Interviewer: The target is an Lrp/AsnC family transcriptional regulator from Actinomyces: MATREHAPDPDPIDTRIVRTMMADGRATLSVLAAATGLSVSAVQARLQRLEKRGVITGYRATVDWEAIDLPVSAFVAVILQDYSHQEQLPELLRNVDGVVSCYSIAGAPSYLLRVRTASLSALEDLINTIHRVAPVSTETTMVLRAYFEDEPPVAGD
The starting minibinder is: SEEQKKMQADDGAYILRDVAYDDDVDASDVPEDYLKEFAQKVGDPLAFEIYDAFKRYKETGSEEDAEAFKEAIRRWLDEYERSQ

In silico complex, binder last:
């Protein structure tokens, strides 16, 4: 995804819509209208614009990973041993079942992955698959408990 | 009220500018109900021209009518900006 051009100061109404949708992706146009003081048609227009411009990039359910049989969570740091295919690696890792996030990071590791698997043996298989995809070293940090994830930031206004 | 007309005009200037000037924004991305409300509340002839041009574009789907719709918005925006 290309970096979005930096916009001017955010519009306060757009900001309130975004924050409301971040808190409740199922918020109705009526709820948004009440939150902003706009008509239903005006919030619809604003919401469609935010989606089209890529400010709102998508909607998805958040899940209890244990309830869907993926209770094992870990971060896998990836250290490249050979940089000749560095740019291709994120796409190769996208195809590895269980890799749900891939970040380029500053530091000794080149990438940090978030992984979710059904078991410790599935985690081992995933790590082995990563080693087959590219000449890398890995360091795994197990998540014991997630207290919260991806919550909207506390509003300043 | 005159306050409500100004609020609708200010909101329209914000929303419709992207439609008129941003090549990444499709002419069909504006809800019809919004344009109808905008024209009714602002009430000036150029605002109604925007709504009429949109309806024609919705009927035909042509690039020519999409451009006519954007031109109607630009004319309204020029007048709006002169009044600021």
């Amino acid at each position: 995804m290309a970096t979005r051009e930096h916009a001017p100061d955010p519009d306060p109404i757009d900001t309130r819509i975004v924050r409301t949708m971040m808190a409740d992706g199922r918020a109705t146009l009526s709820v948004l209208a009440a939150a902003t003081g706009l008509s239903v048609s005006a919030v619809q227009a604003r919401l469609q614009r935010l989606e089209k411009r890529g400010v709102i990039t998508g909607y998805r359910a958040t899940v209890d990973w244990e309830a869907i049989d993926l209770p094992v969570s870990a971060f896998v740091a990836v250290i490249l041993q050979d940089y000749s295919h560095q740019e291709q690696l994120p796409e190769l890792l996208r195809n590895v079942d269980g890799v749900v996030s891939c970040y380029s990071i500053a530091g000794a590791p080149s990438y940090l992955l978030r992984v979710r698997t059904a078991s410790l043996s599935a985690l081992e298989d995933l790590i082995n698959t990563i080693h087959r995809v590219a000449p890398v070293s890995t360091e795994t940090t197990m998540v014991l408990r997630a207290y919260f994830e991806d919550e909207p930031p506390v509003a300043g206004d | 009220s005159e306050e409500q007309k100004k609020m609708q005009a200010d909101d329209g200037a914000y929303i419709l500018r992207d439609v008129a000037y941003d090549d990444d924004v499709d002419a069909s991305d504006v809800p019809e109900d919004y344009l109808k409300e905008f024209a009714q509340k602002v009430g000036d002839p150029l605002a109604f021209e925007i709504y009429d041009a949109f309806k024609r574009y919705k009927e035909t789907g042509s690039e020519e009518d999409a451009e006519a719709f954007k031109e109607a918005i630009r004319r309204w925006l020029d007048e709006y900006e002169r009044s600021q």
Where do they meet?

Designer: The binder's first two helices and connecting loop lie against the target's S41 to R53 helix, rich in arginine and lysine, and reach the target's D11 and D14. All structures and outcomes here are computed predictions, not measurements.

Interviewer: Binder D11 forms a salt bridge with target R46, and D33 grazes S41. If I introduce D11->G + D33->P, does binding go down?

Designer: Yes, it is predicted to drop, with no reliable pose. Glycine forfeits the bridge, and both substitutions could destabilize helices.

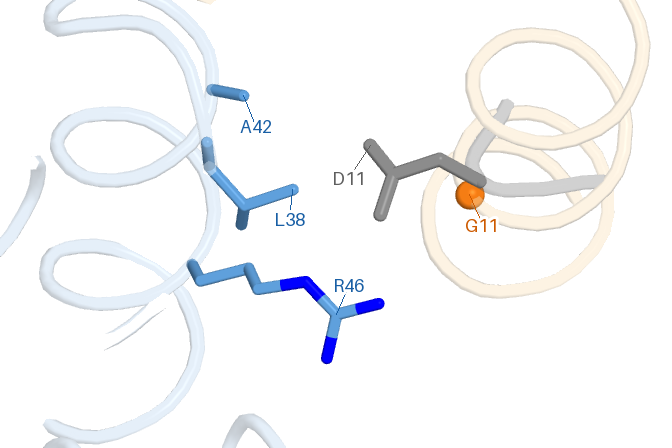
Binder D11->G near target L38, A42 and R46, with the old side chain gray, the new orange and target residues blue. In every panel, a dashed line is a polar contact in that particular model; only those that persist from model to model count as bonds in the text.

Interviewer: Binder D18 pairs with target R49 and R53, and D29 with K52. Should D18->M + D29->N be avoided?

Designer: Yes, predicted binding falls, and the placement becomes uncertain. Removing two negative charges probably weakens attraction to this positive patch.

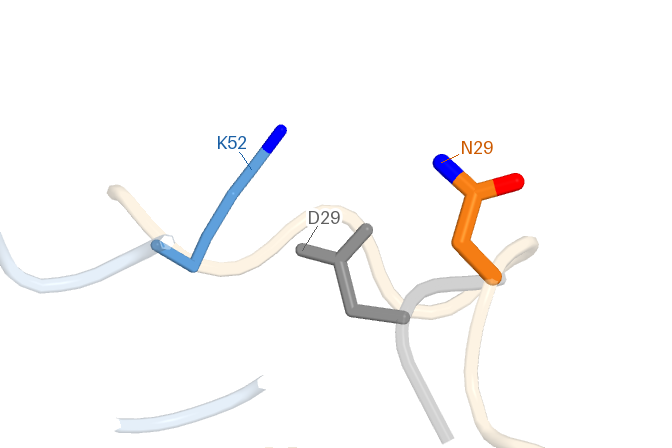
D29->N near target K52, overlaid on the earlier pose.

Interviewer: Binder I15 rests on target A45 and R46, while S28 has no steady partner. Is the effect of I15->M + S28->T positive, negative or null?

Designer: Positive for predicted affinity, so this becomes the template. M15 also reaches target R49, with packing and a backbone hydrogen bond, and T28 brushes K52. Binder D29 gains a bridge to R53 as D22 loses one, and Y14 leaves R49. Methionine's flexible reach may help, though the substitutions aren't separated.

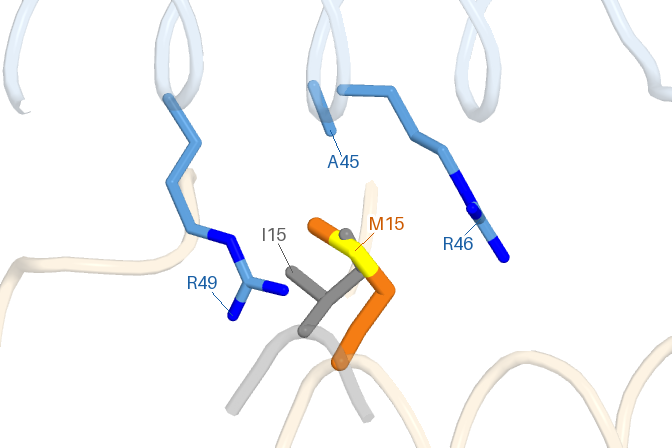
I15->M near target A45, R46 and R49.

Interviewer: Binder Y14 lies against target D11, D14 and R46, hydrogen-bonding to D14, and Y34 covers A42 and A45. After Y14->R + Y34->M, does it bind more or less avidly?

Designer: Far less avidly, the prediction suggests, with no dependable pose. Losing both rings plausibly removes broad packing surfaces.

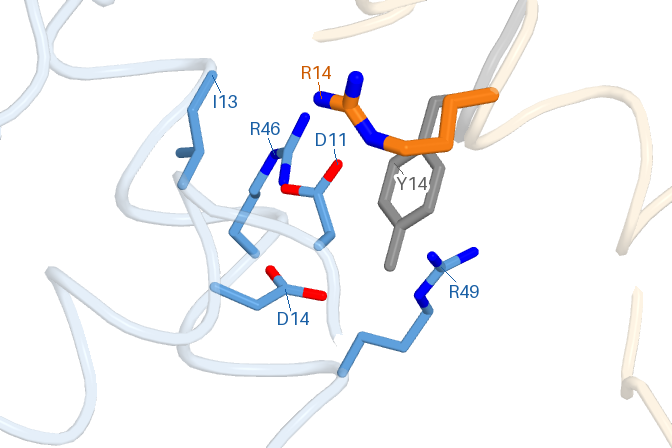
Y14->R near target D11, D14 and R46, overlaid on the earlier pose.

Interviewer: Binder Q8 has no consistent contact, and P31 sits on target A45. Would Q8->W + P31->L bind less well than the template?

Designer: No, it is predicted to bind far better, and both substitutions stay. The pose shifts: W8 packs against target S39, L31 skims Q48, and binder D22, D24 and D26 engage K52. The M15 hydrogen bond and the D29 bridge to R53 disappear. Added packing and a reseated loop may explain the gain.

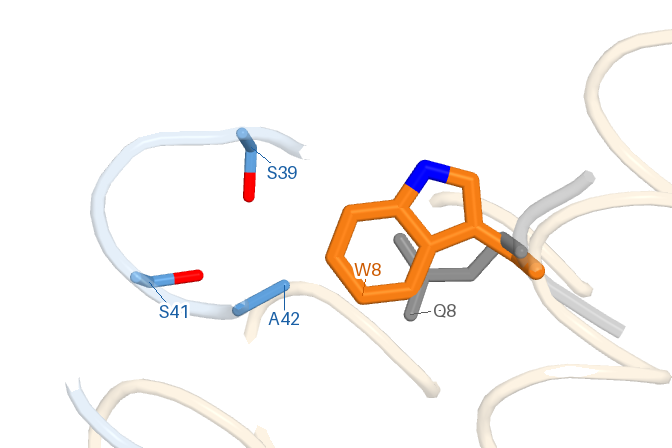
Q8->W near target S39, S41 and A42.

Interviewer: Binder M15 packs against target A45, R46 and R49, and D24 has a backbone hydrogen bond with K52. True or false: M15->K + D24->Y changes binding very little.

Designer: False; predicted binding deteriorates sharply, leaving no credible pose. Lysine would put positive charge beside two arginines, and the loop loses an acid.

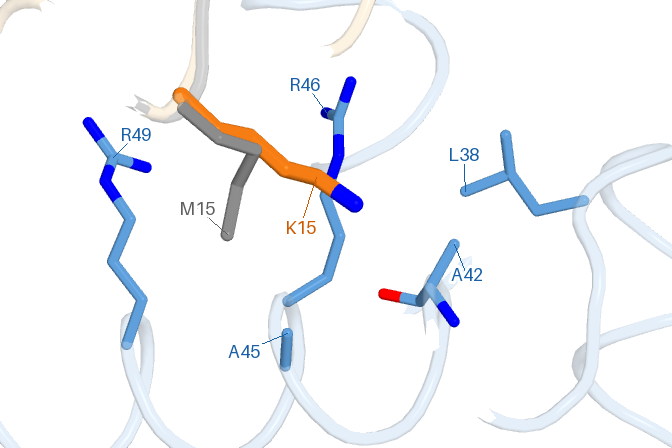
M15->K near target A45, R46 and R49, overlaid on the earlier pose.

Interviewer: Binder V25 grazes target K52, and E37 hydrogen-bonds to S41. With V25->I + E37->F, does binding go down?

Designer: Yes, predicted binding drops. I25 still only grazes K52, while F37 settles on S39 and W8 gains L38. The extra packing apparently doesn't repay the lost hydrogen bond.

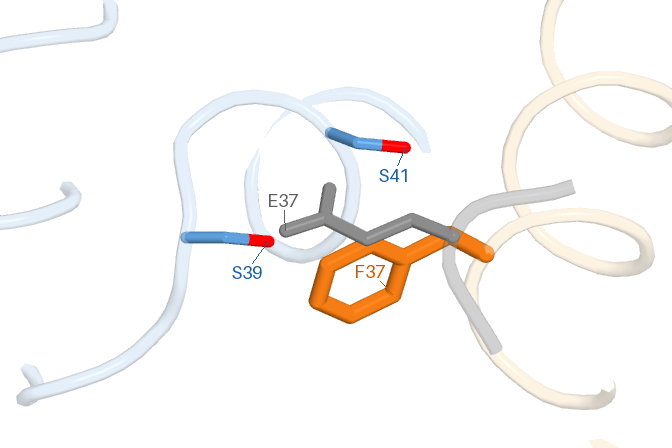
E37->F near target S39 and S41.

Interviewer: Binder M7 brushes target G37, and V30 nestles against Q44, A45 and Q48. Should M7->Y + V30->L be avoided?

Designer: Yes, predicted binding plunges, and no convincing pose emerges. Leucine may crowd valine's niche, though the tyrosine could contribute.

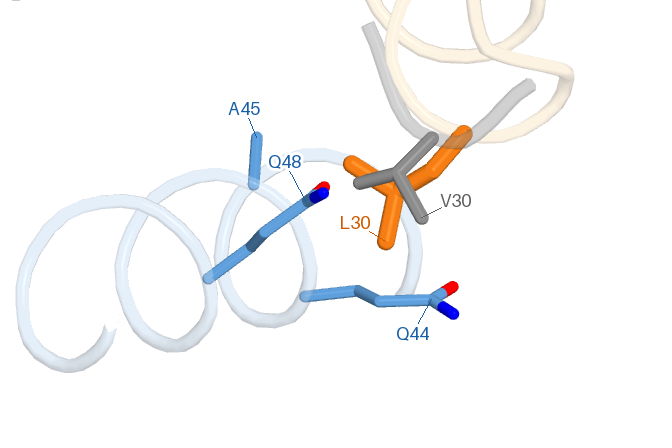
V30->L near target Q44, A45 and Q48.

Interviewer: Take binder M15, on target A45 and both arginines, and E37, bonded to S41. Is M15->N + E37->K positive, negative or null?

Designer: Strongly negative in the prediction, with the placement unresolved. Short, polar asparagine probably can't replace methionine's packing, and lysine reverses a charge near a basic helix.

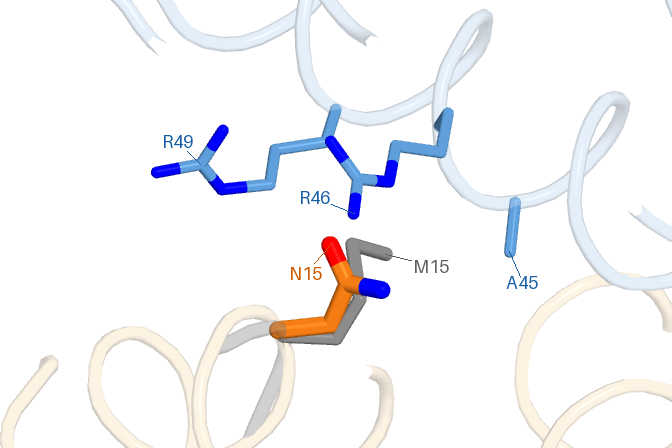
M15->N near target A45, R46 and R49, overlaid on the earlier pose.

Interviewer: Binder V25 is at the edge of target K52, and V30 is on Q44, A45 and Q48. Does V25->A + V30->H bind more or less avidly?

Designer: Much less avidly, as modelled. H30 hydrogen-bonds to both glutamines but leaves A45, and A25 has no steady contact. Binder D22 loses its K52 bridge, and T28 its packing on Q48. Snug fit seems to matter more here than added hydrogen bonds.

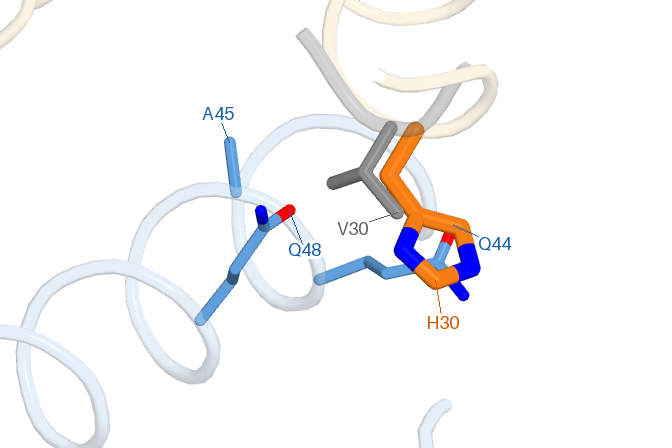
V30->H near target Q44, A45 and Q48.

Interviewer: Binder Y14 hydrogen-bonds to target D14, and E37 to S41. Would Y14->W + E37->L bind less well than the template?

Designer: Yes, far less well by prediction. W14 keeps tyrosine's contacts and adds target P8, and binder Y21 reaches H6, but L37 merely grazes S41. That lost hydrogen bond is a suspect, though the contacts don't explain so large a fall.

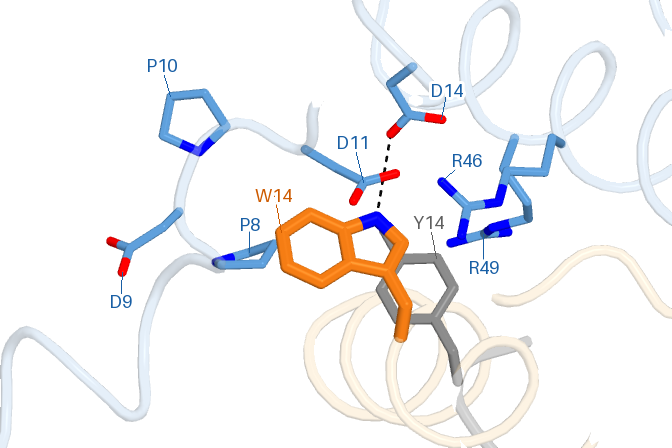
Y14->W near target P8, D11, D14 and R46.

Interviewer: Binder Y14 spans target D11, D14 and R46, and V30 touches Q44, A45 and Q48. True or false: Y14->R + V30->T changes little.

Designer: False; computed binding weakens. T30 keeps valine's contacts and adds a hydrogen bond to Q48. R14 bridges to target D11 but loses D14 and sits near the like-charged R46, which binder M15 no longer packs against. Repulsion is a plausible cause.

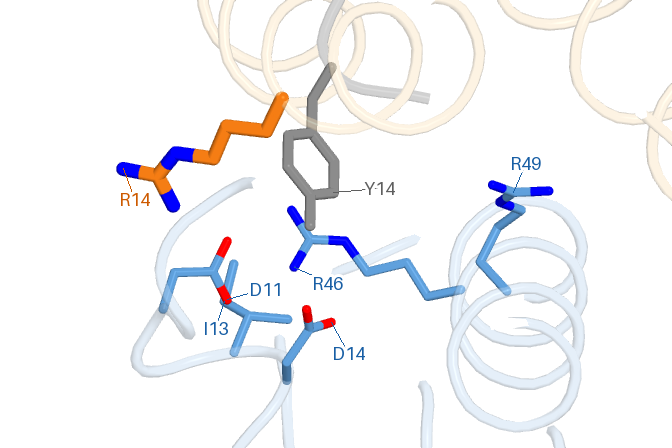
Y14->R near target D11, D14 and R46.

Interviewer: Binder W8 rests on target S39, and M15 on A45, R46 and R49. If I introduce W8->N + M15->W, does binding go down?

Designer: Yes, steeply in the prediction, and no pose is trustworthy. Asparagine gives up the ring's packing, and tryptophan may be too bulky for methionine's slot.

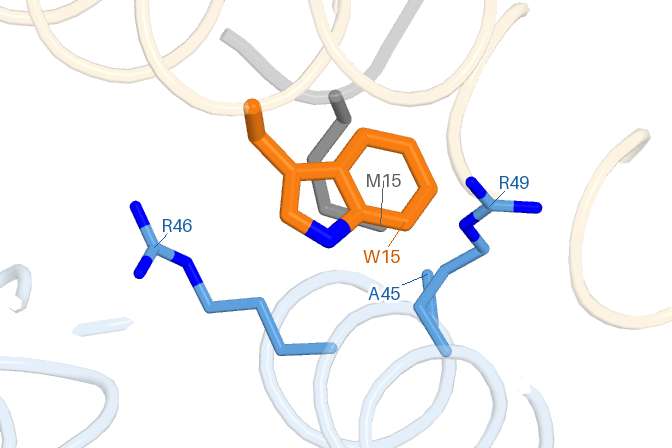
M15->W near target A45, R46 and R49.

Interviewer: Binder Y14 covers target D11, D14 and R46, and T28 now packs against and hydrogen-bonds to Q48. Should Y14->N + T28->E be avoided?

Designer: Yes, expected binding falls heavily, without a settled pose. Asparagine likely lacks tyrosine's reach, and glutamate may fit poorly against Q48.

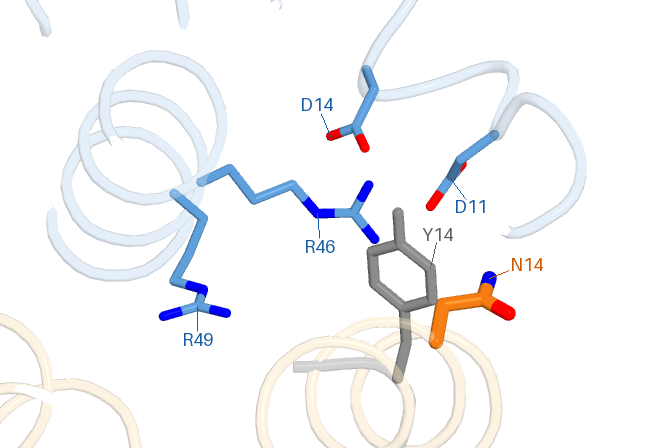
Y14->N near target D11, D14, R46 and R49, overlaid on the earlier pose.

Interviewer: Binder V19 makes no lasting contact, and V25 brushes target K52. Is V19->L + V25->L positive, negative or null?

Designer: Positive for predicted binding, making this the template. L19 packs against target R49, and L25 lightly touches R49 and K52, although binder D26 loses its K52 bridge. The longer side chains probably cover the nonpolar part of arginine's stem.

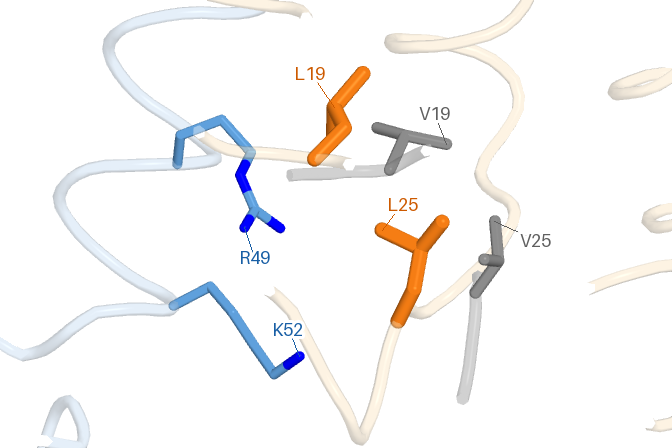
V19->L + V25->L near target R49 and K52.

Interviewer: Binder W8 lies on target S39, and D22 bridges R49 and K52. Does W8->Q + D22->E bind more or less avidly?

Designer: Less avidly, by prediction. Q8 finds no steady partner, and E22 keeps the R49 bridge but only packs against K52. Binder D24 and E37 lose their hydrogen bonds. Either the missing ring or the longer acid could be responsible.

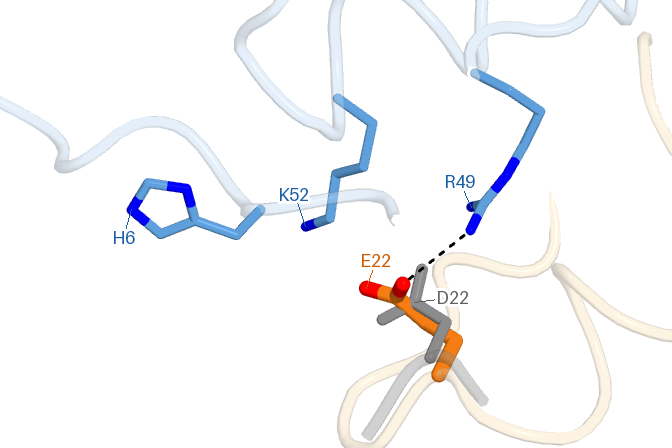
D22->E near target H6, R49 and K52.

Interviewer: Which candidate is best overall?

Designer: The one carrying Q8->W + I15->M + V19->L + V25->L + S28->T + P31->L, predicted to bind far better than the start, with a confidently modelled interface: SEEQKKMWADDGAYMLRDLAYDDDLDATDVLEDYLKEFAQKVGDPLAFEIYDAFKRYKETGSEEDAEAFKEAIRRWLDEYERSQ

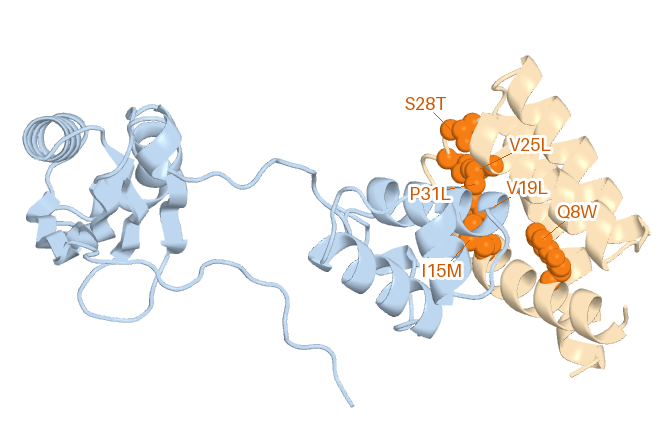
The final complex, target pale blue and binder pale orange, with side chains that differ from the start as orange spheres.

Interviewer: What does this target want from a binder?

Designer: The predictions favor acids facing its basic residues: binder D11 at R46, D18 at R49 and R53, and D22 at R49 and K52. They favor nonpolar packing alongside, with flexible M15 over target A45 and the arginine stems, L19 and L31 against R49, and compact V30 at Q44, A45 and Q48. Rings flank this core: binder W8 on S39, Y14 at the target's D11 and D14, and Y34 on A42 and A45. Binder T28 and E37 supply hydrogen bonds to target Q48 and S41.

They disfavor stripping those acids or rings, placing positive charge at binder positions 14 or 15, and adding bulk at 15 or 30. Because the substitutions come in pairs, each single-position preference remains an inference.